Biochemist: Which surface of the target does the binder cover?

Structural biologist: The target is a MoaD/ThiS family protein from Lentisphaera. The binder, a nanobody, covers a patch of strands and loops where aromatic and aliphatic side chains lie beside charged ones. The structures are computed, and so is every verdict on whether binding rises, falls or holds.

Biochemist: The target sequence is: MNCYHLQYFSLLGDFTKKSSEALNSEAQSPEELYAEIEQIYSFSYDKDKFRVAINDEFSDWNTALNDGDRIVFIPPVAGG

The starting nanobody is: EVQLVESGGGLVQAGGSLRLSCVASGINVGTHIMAWYRQPPGNERDWVATILSRSTDYADSVKGRFTVSRDNAKNTLYLQMNSLEPEDTATYYCWDLNTKIWGQGTLVTVSS

Predicted structure:
């Protein structure tokens, strides 16, 4: 069980109704963590539309997460 | 008030180079997630690059030719564009993900 710090932008801010949260989770990768927030907030949106960043570095969806990590799912900008 | 002001666009021949600037006010470019987008004539805005505190990512079409950097003392984001191609013709926009503010854009025209 780790504590992760998520920051939500754009679509994820809309889905979660939050700008950020600290989440206790058994997820071991951003892929697992993304699936968990989809479950918690009852939404479905293709994760491959985002880029994942861990501690201010772009990372792969399968990167191992550590306790205290800061995770951002960086959305595409849809038309504007 | 947050403002982003792009400059440096112009007419350049294929193979040439340009450096675009995005001067920001009301935010700190060093702590925000910033990006460059471009809009070719008659098309939608396309992602070009995103800069984080510790890494940068680029669209495949510009990798190796474009470099994003910033000067925190001038609160300015740069886009160095090398080996320009006619397909790079577009209005280039600076964008701040944190505030969702766009700049006004600067036109780059690459002639063959």
């Amino acid at each position: 069980m780790n504590c992760y710090h998520l920051q939500y932008f754009s679509l994820l801010g809309d889905f979660t109704k939050k700008s950020s949260e600290a989440l206790n989770s058994e997820a071991q990768s951003p892929e697992e963590l993304y699936a968990e927030i989809e479950q918690i907030y009852s939404f479905s949106y293709d994760k491959d539309k985002f880029r994942v960043a861990i501690n201010d570095e772009f990372s792969d969806w399968n990167t191992a997460l550590n306790d205290g990590d800061r995770i951002v799912f960086i959305p595409p900008v849809a038309g504007g | 008030e947050v403002q982003l002001v792009e400059s440096g666009g112009g007419l350049v021949q294929a193979g040439g180079s340009l450096r675009l600037s995005c001067v920001a006010s009301g935010i700190n470019v060093g702590t925000h997630i910033m990006a460059w987008y471009r809009q070719p004539p008659g098309n939608e805005r396309d992602w070009v690059a995103t800069i984080l505190s510790r890494s940068t990512d680029y669209a495949d079409s510009v990798k190796g030719r474009f470099t994003v950097s910033r000067d925190n003392a001038k609160n300015t984001l740069y886009l160095q564009m090398n080996s320009l191609e006619p397909e790079d013709t577009a209005t280039y926009y600076c964008w701040d993900l944190n505030t969702k503010i766009w700049g006004q854009g600067t036109l780059v025209t690459v002639s063959s």

Numbering runs sequentially along each chain, without an antibody scheme, and each mutation goes into the working design, the best so far. Predict which way Ile33→Ser shifts affinity.

Structural biologist: Sharply downward; predicted affinity drops a long way. Ile33, in CDR1, rests against the target's Phe9, whereas with serine the nanobody cannot be placed reliably. A small polar side chain probably leaves that aromatic ring without its hydrophobic partner.

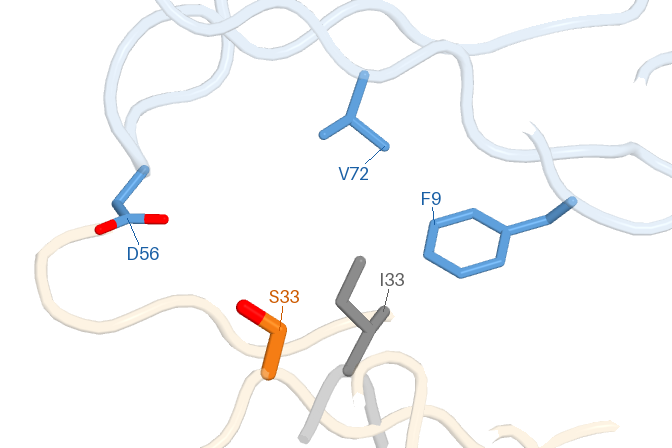
Ile33→Ser near the target's Phe9, Asp56 and Val72, with the old side chain gray, the new one orange and target residues blue. These views use one predicted model apiece and draw its polar contacts as dashes; the description keeps to bonds found in a majority of the models.

Biochemist: In which direction does Thr56→Ser push binding?

Structural biologist: Nowhere; predicted binding stays about level. Either residue at this CDR2 position only grazes the target's Phe58, so threonine's methyl seems dispensable. The binder's Trp47 gains contact with the target's Arg51, without evident benefit. Thr56 stays.

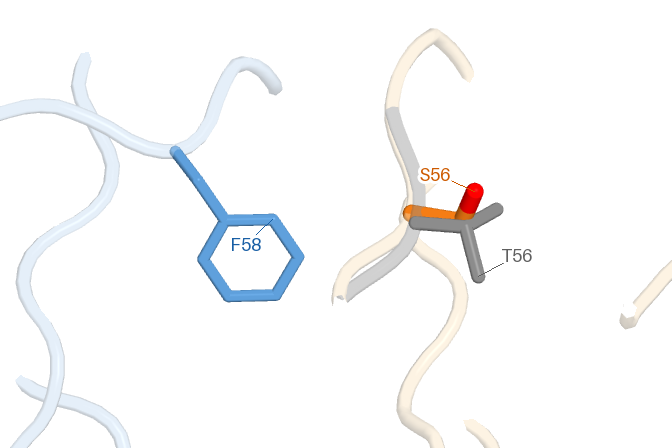
Thr56→Ser beside the target's Phe58.

Biochemist: How would you describe the impact of Asp57→Glu?

Structural biologist: Negligible, by the prediction. The binder's Asp57, in CDR2, forms a salt bridge with the target's Arg51 and lies against its Phe58. Glutamate does both, suggesting room for a longer acid. We keep aspartate.

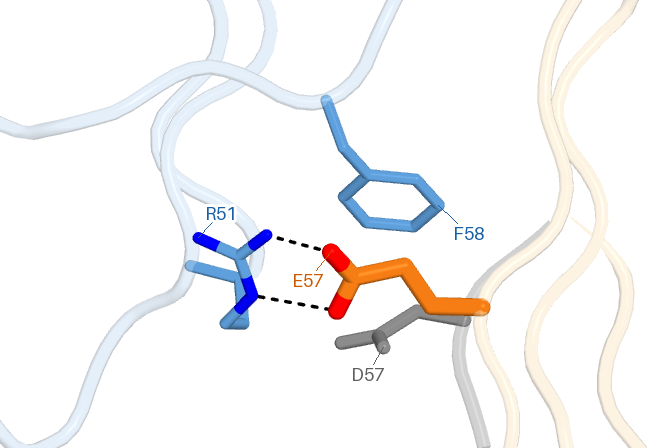
Asp57→Glu with the target's Arg51 and Phe58.

Biochemist: Is Leu52→Ile bad news for binding?

Structural biologist: No, it is predicted to be good news, and Ile52 enters the working design. In CDR2, leucine touches the target's Asp56, Glu57, Phe58 and Ile74; isoleucine retains only Asp56 and Phe58. The binder's Arg54 also loses its packing against the target's Asp56 and Glu57, and its salt bridge to the latter. These losses do not explain the gain, though branching nearer the backbone may suit the loop.

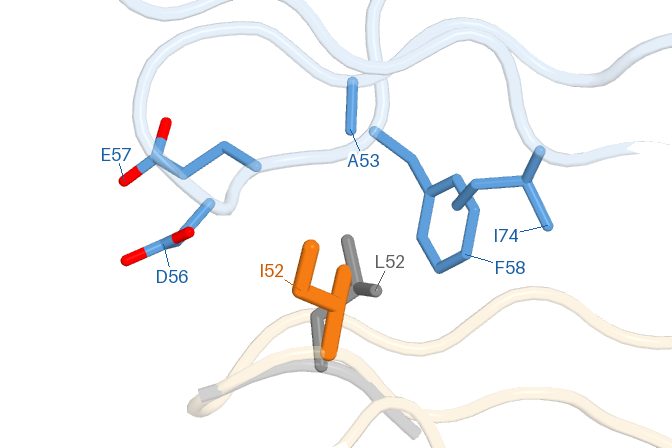
Leu52→Ile among the target's Ala53, Asp56, Glu57, Phe58 and Ile74.

Biochemist: Which way should affinity shift with Ser55→Val?

Structural biologist: Downward, with a large predicted drop. Ser55, in CDR2, nestles against the target's Glu57 and Phe58 and hydrogen-bonds to the Phe58 backbone. Valine yields no trustworthy complex, perhaps because it is bulkier and has no hydroxyl to offer.

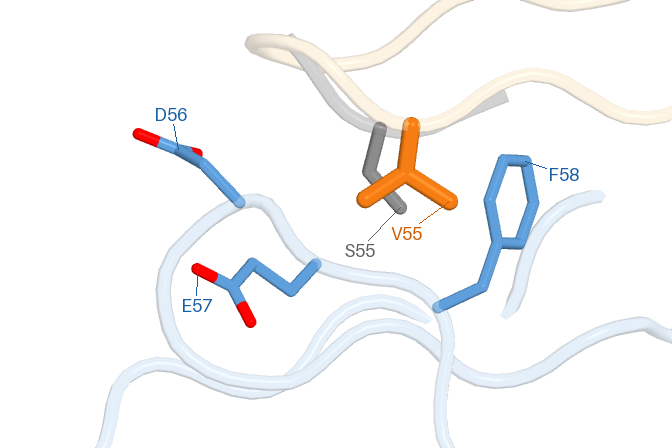
Ser55→Val next to the target's Asp56, Glu57 and Phe58.

Biochemist: Where does Leu97→Ser push binding?

Structural biologist: Far downward in the prediction. Leu97 reaches from CDR3 to the target's Phe9, and with serine the binding arrangement becomes uncertain. Serine is presumably too short and polar to cover the ring.

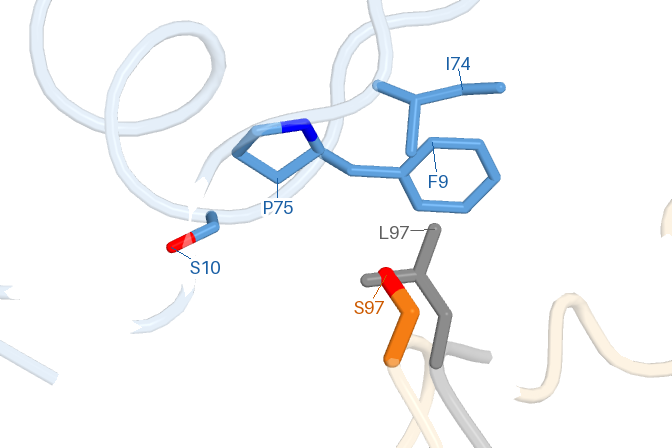
Leu97→Ser near the target's Phe9, Ser10, Ile74 and Pro75.

Biochemist: What is the impact of Ser53→Thr?

Structural biologist: Negative, as modelled. Both residues at this CDR2 position sit against the target's Asp56, so the contacts give no clear reason. The added methyl may crowd the loop.

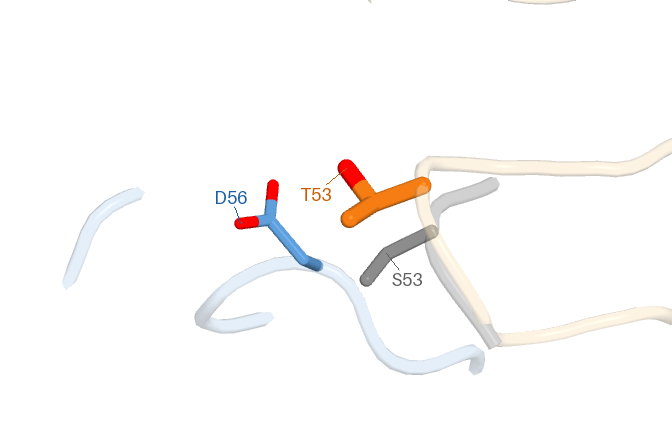
Ser53→Thr beside the target's Asp56.

Biochemist: Does Leu97→Glu spell trouble?

Structural biologist: Yes, predicted binding falls, though less than with serine. Glutamate still reaches the target's Phe9, as leucine does. Its methylenes may partly replace leucine's surface, but a carboxylate is a poor neighbour for an aromatic face. Leu97 stays.

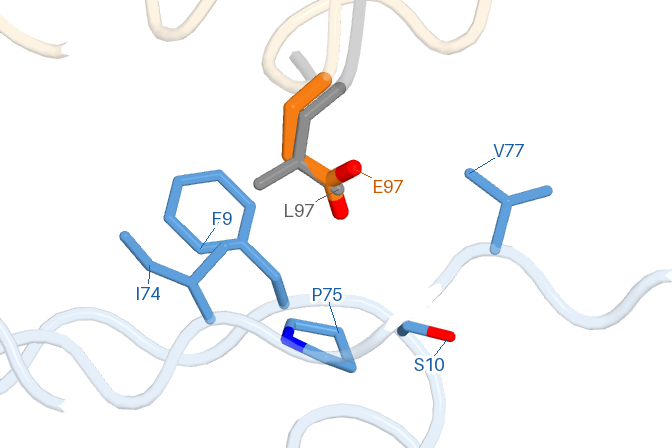
Leu97→Glu near the target's Phe9, Ser10, Ile74, Pro75 and Val77.

Biochemist: Predict the shift in affinity for Ile52→Phe.

Structural biologist: Steeply downward, according to the computation. Phenylalanine keeps isoleucine's contacts with the target's Asp56 and Phe58 and adds Ala53. Touching more need not mean fitting better: the rigid ring may be too large for a site that accepts leucine and isoleucine.

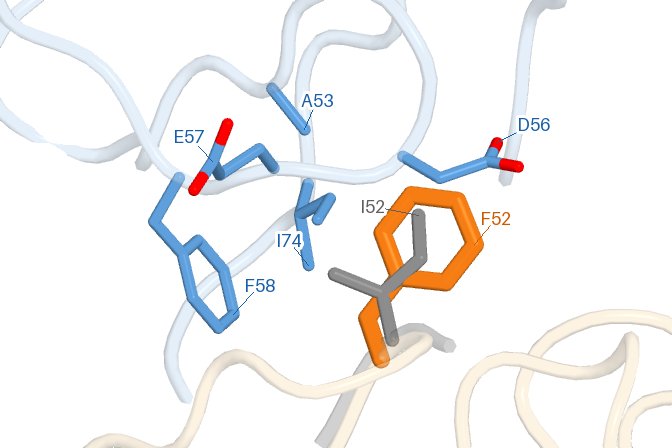
Ile52→Phe among the target's Ala53, Asp56, Glu57, Phe58 and Ile74.

Biochemist: In which direction does Ser53→Gly move binding?

Structural biologist: Upward in the prediction, so Gly53 joins the working design. Serine lies against the target's Asp56, while glycine only brushes it. Since threonine fares worse than serine and glycine better, I infer that less bulk, or more backbone freedom, helps CDR2 settle.

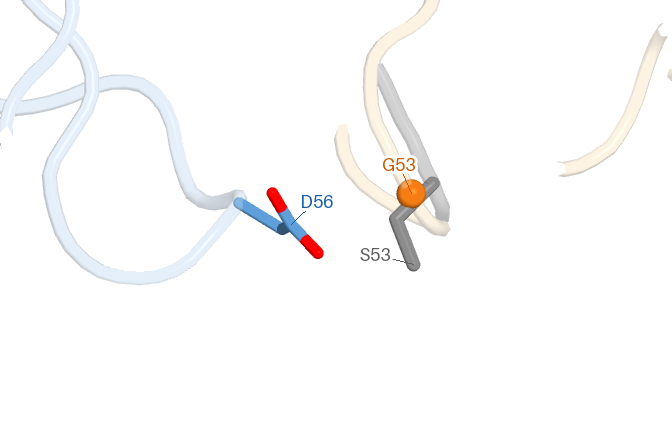
Ser53→Gly beside the target's Asp56.

Biochemist: How would you rate the impact of Lys100→Glu?

Structural biologist: Positive, as computed, and Glu100 is carried forward. Lysine at this CDR3 position scarcely reaches the target's Ser10, whereas glutamate hydrogen-bonds to it. A carboxylate is a good acceptor, so that bond plausibly accounts for the gain, although the charge reversal could also contribute.

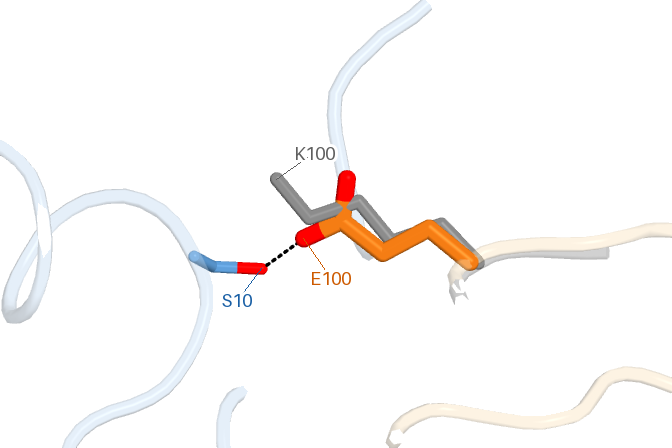
Lys100→Glu with the target's Ser10.

Biochemist: Is Thr56→Tyr bad news?

Structural biologist: Yes, binding is predicted to weaken. Tyrosine, like threonine, makes only glancing contact with the target's Phe58, so the ring finds no substantial new packing. The contacts leave the decline unexplained.

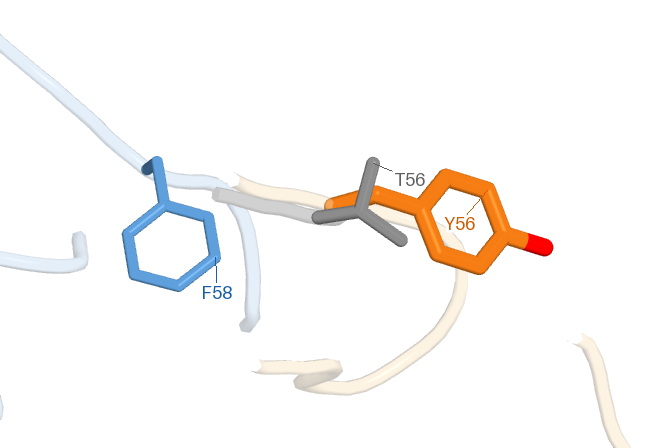
Thr56→Tyr beside the target's Phe58.

Biochemist: Which way does Ser55→Lys shift affinity?

Structural biologist: Downward, by a wide predicted margin. Serine touches the target's Glu57 and bonds to the Phe58 backbone; with lysine, no dependable placement emerges. A positive charge near Glu57 looks attractive, but the long chain probably cannot fit where serine does.

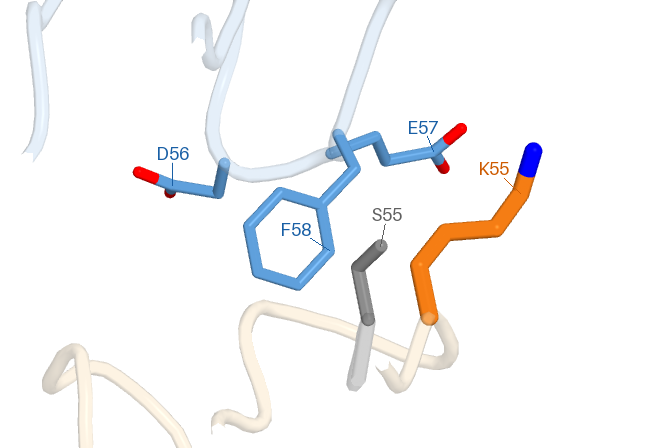
Ser55→Lys next to the target's Asp56, Glu57 and Phe58.

Biochemist: Which way does Thr50→His push binding?

Structural biologist: Downward, the prediction says. Thr50, in CDR2, meets the target's Phe58, and histidine reaches Ile74 as well. The binder's Trp47 and Ser55 gain packing with the target's Arg51 and Phe58, respectively, but the binder's framework Tyr37 loses its hydrogen bond to the target's Val77 backbone. The larger ring may nudge the interface at that bond's expense.

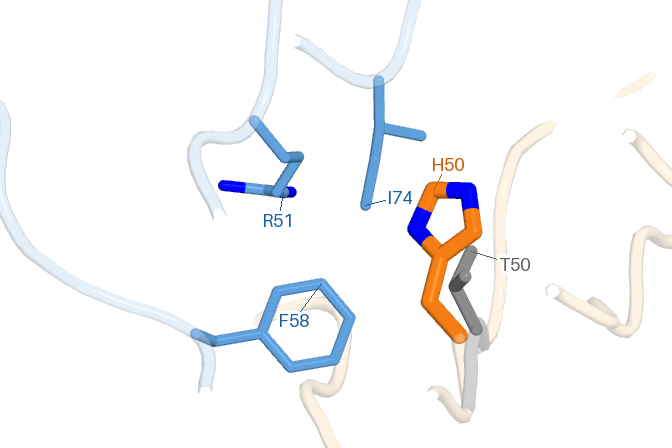
Thr50→His near the target's Arg51, Phe58 and Ile74.

Biochemist: How would you describe the effect of Ile33→Asn?

Structural biologist: Strongly negative, as modelled. In the working design, Ile33 touches the target's Phe9 and Ile74; with asparagine, the nanobody's position is unresolved. Asparagine is closer to isoleucine in size than serine is, which suggests that hydrophobic character matters here.

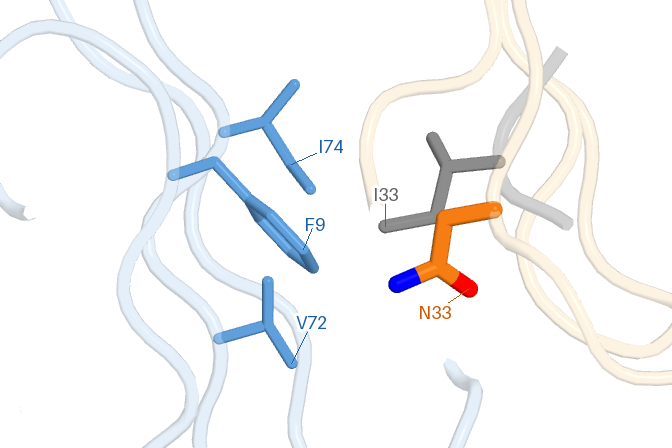
Ile33→Asn near the target's Phe9, Val72 and Ile74.

Biochemist: Is Ser55→Ile bad news for binding?

Structural biologist: Yes, very bad news in the prediction. Serine's contact with the target's Glu57 and its bond to the Phe58 backbone give way to no credible complex. Valine, lysine and isoleucine are all larger and all lack the hydroxyl, so size and hydrogen bonding cannot be separated as causes.

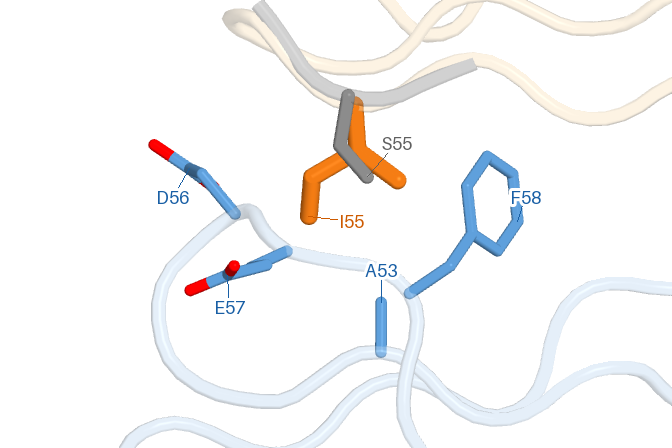
Ser55→Ile, laid onto the earlier design's pose, with the target's Ala53, Asp56, Glu57 and Phe58.

Biochemist: Which design comes out best overall?

Structural biologist: The one carrying Leu52→Ile, Ser53→Gly and Lys100→Glu. It is predicted to bind far better than the start, with moderate confidence in the modelled interface.

Its sequence is: EVQLVESGGGLVQAGGSLRLSCVASGINVGTHIMAWYRQPPGNERDWVATIIGRSTDYADSVKGRFTVSRDNAKNTLYLQMNSLEPEDTATYYCWDLNTEIWGQGTLVTVSS

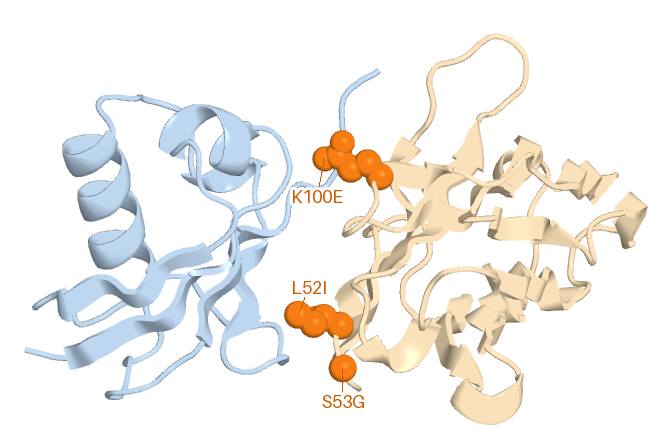
The whole final complex, with the target pale blue, the binder pale orange and the side chains that differ from the start as orange spheres.

Biochemist: What does this target want from a binder?

Structural biologist: The predictions favor hydrophobic cover for the target's Phe9, supplied by the binder's Ile33 and Leu97, with an acceptor such as Glu100 for the neighbouring target residue Ser10.

Around the target's Phe58, they favor a compact CDR2: Thr50, an aliphatic Ile52, glycine at 53, and Ser55 bonding to the target's backbone. Binder position 56 accepts threonine or serine, and position 57 accepts either acid opposite the target's Arg51. In the final model, the binder's Tyr37 also hydrogen-bonds to the backbone of the target's Pro76 and Val77, Trp95 meets the target's Ala78, and Asn98 adds contact with Phe9, though these binder positions are untested.

The predictions argue against polar or charged replacements at binder positions 33 and 97, larger side chains at 53 and 55, and rings at 50, 52 and 56, even where a ring touches more of the target.